# Shaping a minibinder against ParE

Target, the plasmid stabilization protein ParE from Alphaproteobacteria: MQSHDLTLAAEEDLRGIWRYTYETWGFDQAETYFDRIEACCEAVGRKQAQSRALDGLPDGIRIHRCEHHYIVWLDGDRPIIIAILHERMDFMRRLKDRL

Starting minibinder, 94 residues: EEINFEEIDFKNLSDEEIEELAKALVEASGVEDEEYKKELVEEQKLFLKEIKKRGGKKATIKLFVRLFGRLFERNGTPEARKYFSNLKAQAAAQ

The site on ParE is mostly helical, with aromatic residues (W18, Y22, F27, F34) bordered by basic ones (R15, R19) and acidic ones (E11, E12, D28, D35, E38). The binder meets it with helices 2 and 3.

Every structure and binding effect here, however believable, is computed rather than measured. Each design mutates the incumbent, the best binder so far.

## The aromatic patch and its margins

Problem: Binder F47, in helix 2, rests against target W18 and F27, while binder E2, in a loop, has no lasting contact. What do E2N and F47L do together?

Solution: The design outperforms the start in silico and becomes the incumbent. L47 keeps only target W18, while binder L40 gains target R15 and binder L46 gains W18. Since N2 makes no steady contact, the smaller side chain at 47 is the likelier cause, perhaps letting helix 2 settle closer, but neither mutation is tested alone.

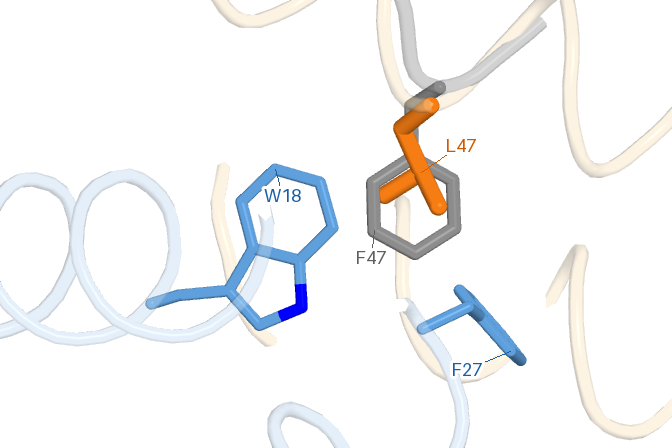
F47L beside target W18 and F27, with the old side chain gray, the new one orange and target residues blue. In every panel, a dashed line is a polar contact in that particular model; the text goes by what most predictions agree on, which may be fewer bonds.

Problem: In helix 3, binder F68 lies against target R15, and binder R74 forms a hydrogen bond to the target L6 backbone and a salt bridge with E11. How does F68H with R74V fare?

Solution: Predicted affinity is far lower, and the incumbent stays. No reliable binding arrangement emerges, so contacts cannot apportion the blame.

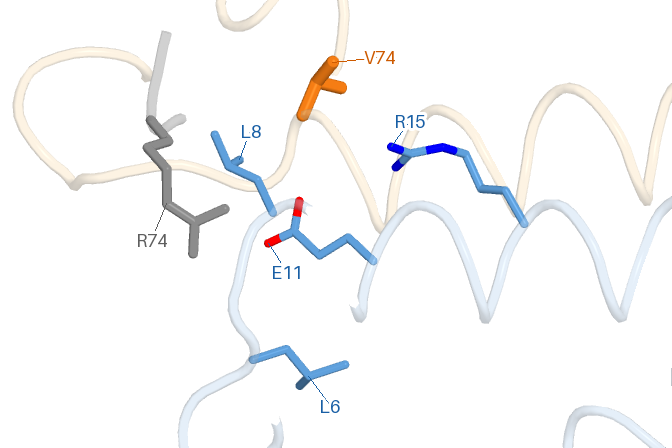
R74V, overlaid on the earlier design's pose, near target L6, L8, E11 and R15.

Problem: Binder E50, in helix 2, hydrogen-bonds to target Y22 and leans on Y22 and F27; binder R74 holds target L6 and E11. What follows from E50L plus R74W?

Solution: The calculation strongly disfavors the pair, which is dropped. The binder's placement becomes uncertain. Both mutations remove charged groups that made polar contacts, so either could be responsible.

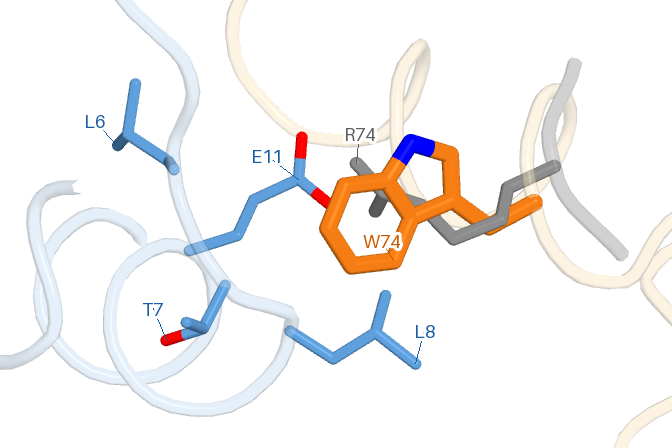
R74W with target L6, T7, L8 and E11.

Problem: What happens when E50K alone replaces the binder's partner for target Y22 and F27?

Solution: It is predicted to weaken binding greatly, so E50 stays. The complex has no dependable geometry. Glutamate can accept a hydrogen bond from the tyrosine hydroxyl, whereas lysine and leucine side chains cannot, which may explain both results at this position.

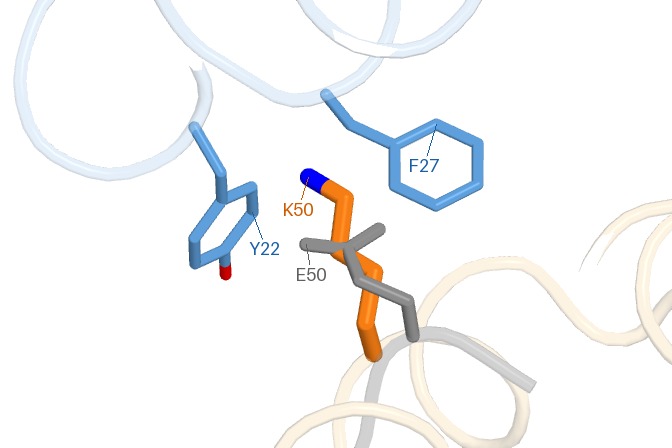
E50K with target Y22 and F27.

## Around target R15, W18 and R19

Problem: In the incumbent, binder E43 on helix 2 forms a salt bridge with target R15. What is the effect of E43Q?

Solution: Predicted affinity is higher, and this design is the new incumbent. Q43 lies against target R15, and binder E39 gains a salt bridge with target R19. The neutral amide may let the neighboring charges pair more favorably.

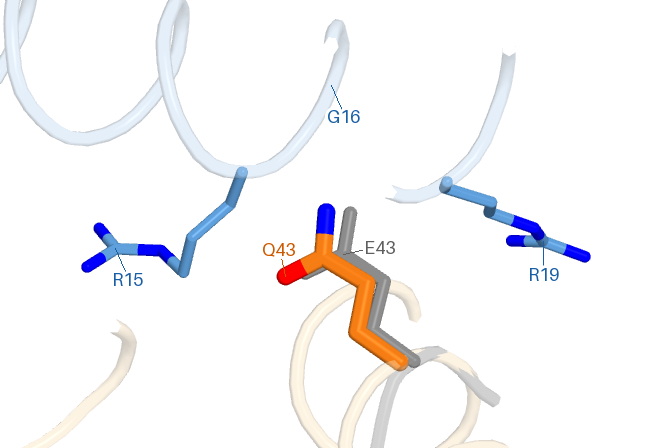
E43Q with target R15, G16 and R19.

Problem: Binder L46, in helix 2, nestles among target W18, R19 and Y22. How does L46F compare?

Solution: It underperforms in silico by a wide margin and is discarded. F46 touches the same residues, but binder E39 loses target R19, and binder L40 and Q43 stop packing against target R15. A new Q43 hydrogen bond to R15 and a contact between binder R70 and target L6 do not compensate. The larger ring probably displaces helix 2.

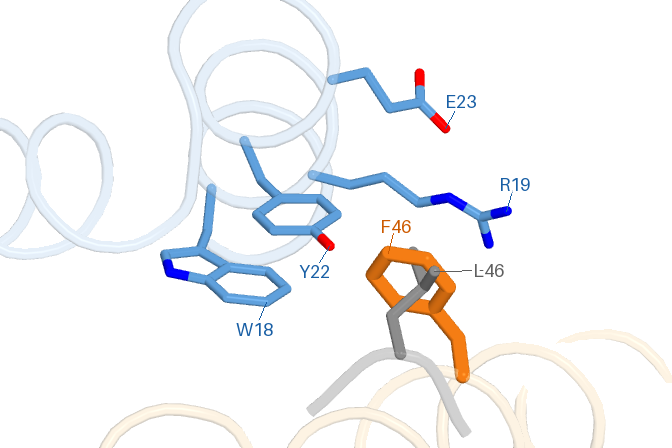
L46F among target W18, R19, Y22 and E23.

Problem: Binder L46 touches target W18, R19 and Y22, binder F68 meets target R15, and binder R74 holds target L6 and E11. What comes of combining L46Q, F68V and R74L?

Solution: The combination is predicted to weaken binding sharply, leaving the incumbent in place. No trustworthy docked structure results. Lost nonpolar packing at 46 and 68 is a plausible cause, though the mutations cannot be separated.

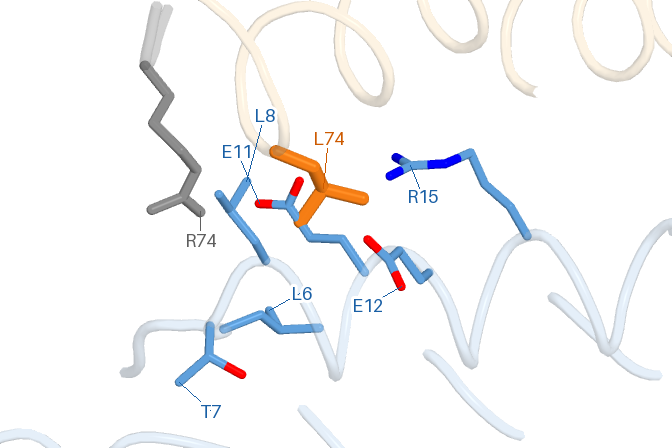
R74L, overlaid on the earlier design's pose, near target L6, T7, L8, E11, E12 and R15.

Problem: Binder L47 sits against target W18. What does L47Y do?

Solution: Predicted affinity is much lower, so leucine stays. Y47 still meets W18, and hydrogen bonds appear from binder Q43 to target R15 and from the binder L71 backbone to target E11. Yet the same salt bridge and R15 packing disappear as with L46F, suggesting that an aromatic ring here also crowds helix 2.

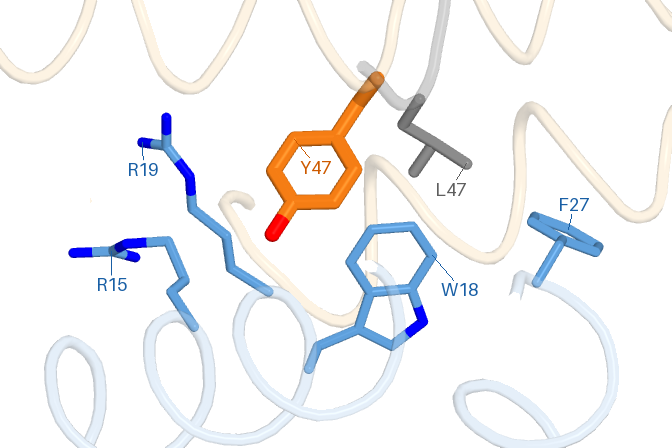
L47Y with target R15, W18, R19 and F27.

Problem: Binder L71, in helix 3, rests on target R15 in the incumbent. Does L71I change anything?

Solution: Predicted affinity is about the same, and the incumbent is kept. I71 also touches R15, so the two similarly sized side chains seem interchangeable.

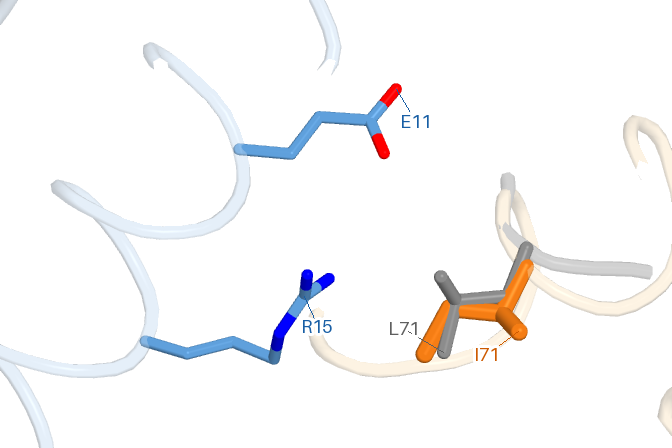
L71I with target E11 and R15.

Problem: Binder F68 contacts target R15, and binder R74 bonds to target L6 and E11. How do F68W and R74W perform together?

Solution: They are heavily disfavored by the calculation and set aside. W68 keeps target R15, while W74 trades the polar bonds for contact with target L8. New contacts form with target E11, E12 and L14, but binder L40, Q43 and L71 all lose R15. Added bulk may disturb the packing around that arginine.

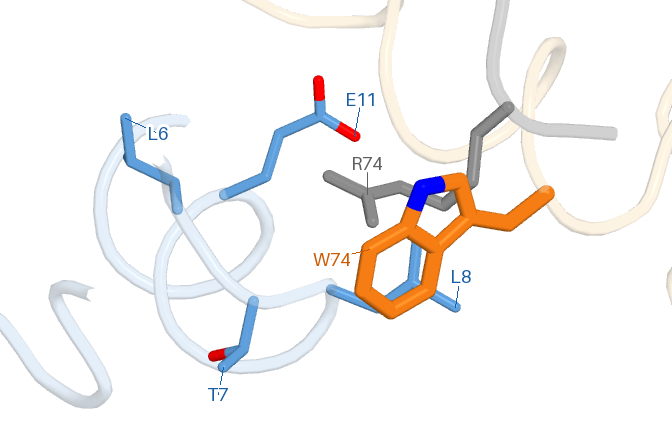
R74W beside target L6, T7, L8 and E11.

Problem: Binder Y36, in helix 2, touches target E12 and hydrogen-bonds to R15. Binder E50 engages target Y22 and F27. Binder L67, in helix 3, fits against target R15, W18 and F34, its backbone bonding to R15. What results from Y36E, E50F and L67F?

Solution: The design underperforms severely in silico and is not kept. Its position on ParE is unresolved. Repulsion from target E12, loss of the bond to target Y22 and crowding at binder position 67 are all possible causes.

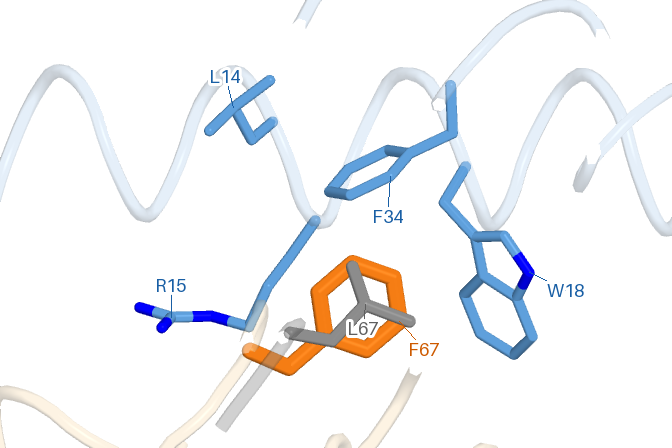
L67F with target L14, R15, W18 and F34.

Problem: Binder L40, in helix 2, lies along target R15. What is expected of L40N?

Solution: It is predicted to weaken binding markedly, and L40 remains. The modelled complex is too uncertain to interpret. Arginine has a nonpolar stem, which leucine probably covers better than the polar asparagine can.

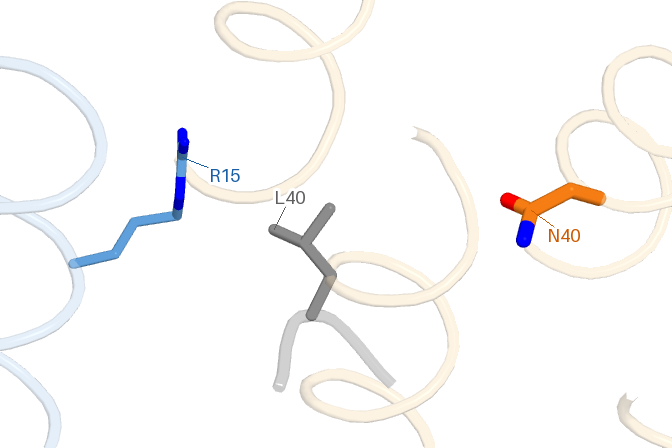
L40N, overlaid on the earlier design's pose, beside target R15.

## The edge at target E11 and E12, and beyond

Problem: Binder R74 bonds to the target L6 backbone and pairs with E11. What does R74Y do by itself?

Solution: The calculation has no clear preference, so R74 is retained. Y74 makes no lasting contact, while binder Q43 gains target R19 and binder L47 gains target F27. R74's bonds thus appear dispensable, which shifts suspicion in the earlier combinations toward positions 46, 50 and 68.

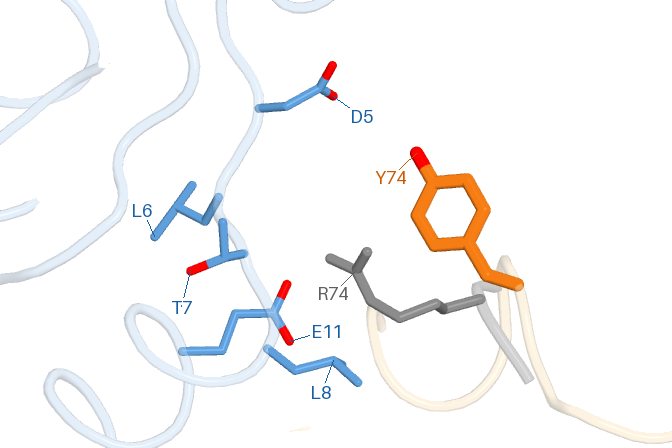
R74Y near target D5, L6, T7, L8 and E11.

Problem: Binder Y36 meets target E12 and R15; binder R70, in helix 3, hydrogen-bonds to target Q2 and touches E11. Where do Y36V and R70W lead?

Solution: Predicted affinity is lower, and the incumbent stands. V36 keeps target E12, W70 lies on target L6 and E11, and binder L71 loses target R15. Both old hydrogen bonds are gone, and nonpolar contact alone may not repay them at this acidic edge.

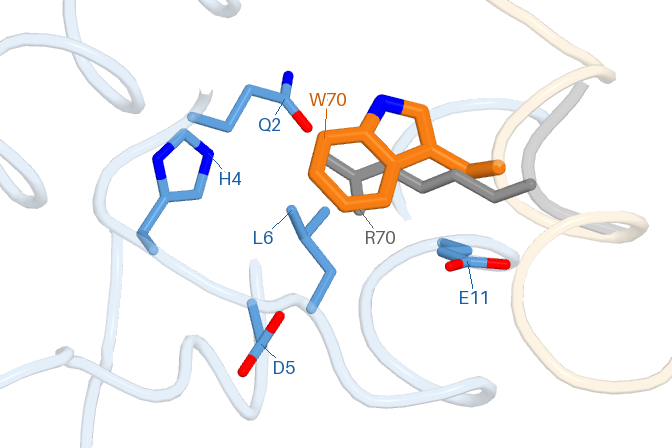
R70W with target Q2, H4, D5, L6 and E11.

Problem: Binder N86, in helix 4, has no steady contact with ParE. How does N86D fare?

Solution: It roughly matches the incumbent in silico and is not adopted. D86 also stays clear of the target, which probably explains the tie, although binder Y36 gains a hydrogen bond to target E12 and binder L71 loses target R15.

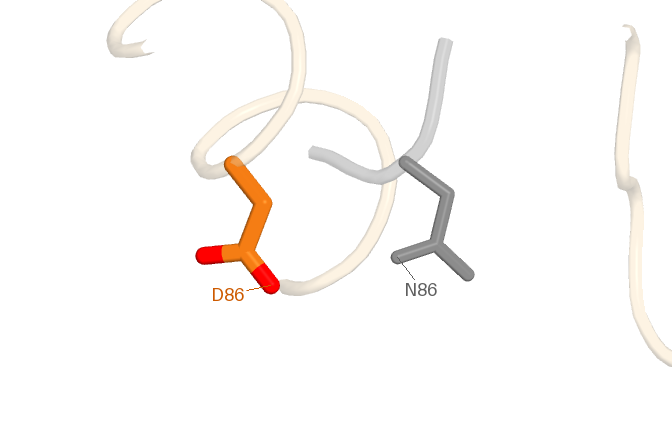
N86D, with the old binder overlaid on the new pose and no target residue near enough to draw.

Problem: Binder Y36 contacts target E12 and R15, binder L47 target W18, and binder R70 target Q2 and E11. What do Y36K, L47I and R70P do together?

Solution: The design is favored by the calculation and becomes the incumbent. K36 lies against target E12 and forms a salt bridge with it, I47 keeps target W18, and P70 only grazes target E11. Binder Q43 gains target R19, while binder L71 loses target R15. The new charge pair is a plausible explanation, consistent with the designs carrying Y36E and Y36V, but no variant isolates it.

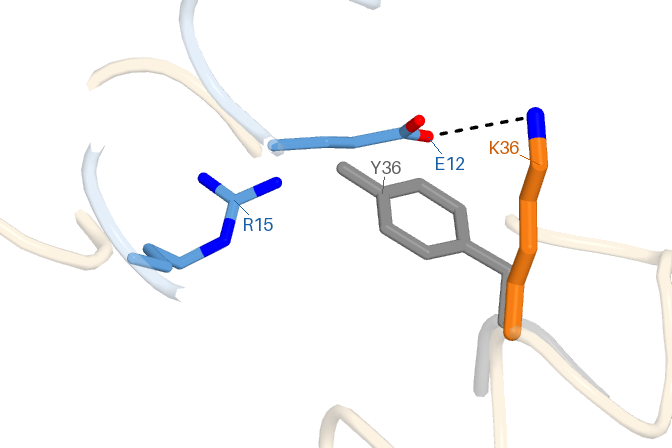
Y36K with target E12 and R15.

## What ParE wants from a binder

The best design carries E2N, Y36K, E43Q, F47I (by way of leucine) and R70P. It far outperforms the start in silico, and its interface is predicted with confidence.

Final sequence: ENINFEEIDFKNLSDEEIEELAKALVEASGVEDEEKKKELVEQQKLILKEIKKRGGKKATIKLFVRLFGPLFERNGTPEARKYFSNLKAQAAAQ

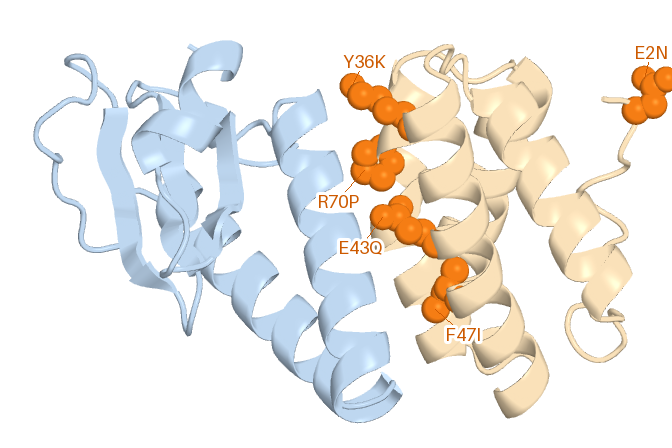
The final complex, with the target pale blue, the binder pale orange and side chains that differ from the start as orange spheres.

On binder helix 2, the predictions favor medium-sized aliphatic side chains: leucine at 40 against target R15, and leucine at 46 with leucine or isoleucine at 47 against target W18. They also favor glutamate at 50 for target Y22 and neutral glutamine at 43, with binder E39 pairing with target R19. Lysine at 36 appears to suit target E12, though the evidence comes only from combined mutations.

On helix 3, the favored designs keep binder L67 and F68 against target R15, although neither is mutated alone. Binder R54, T60, L63 and R66 cover target F27, F34 and the nearby acids, but remain untested. Positions 70, 71 and 74 tolerate some change.

The predictions argue against aromatic rings at binder positions 46 and 47, asparagine at 40 and replacing E50. They also caution against giving up the helix 2 packing around target R15, even when new hydrogen bonds appear in exchange.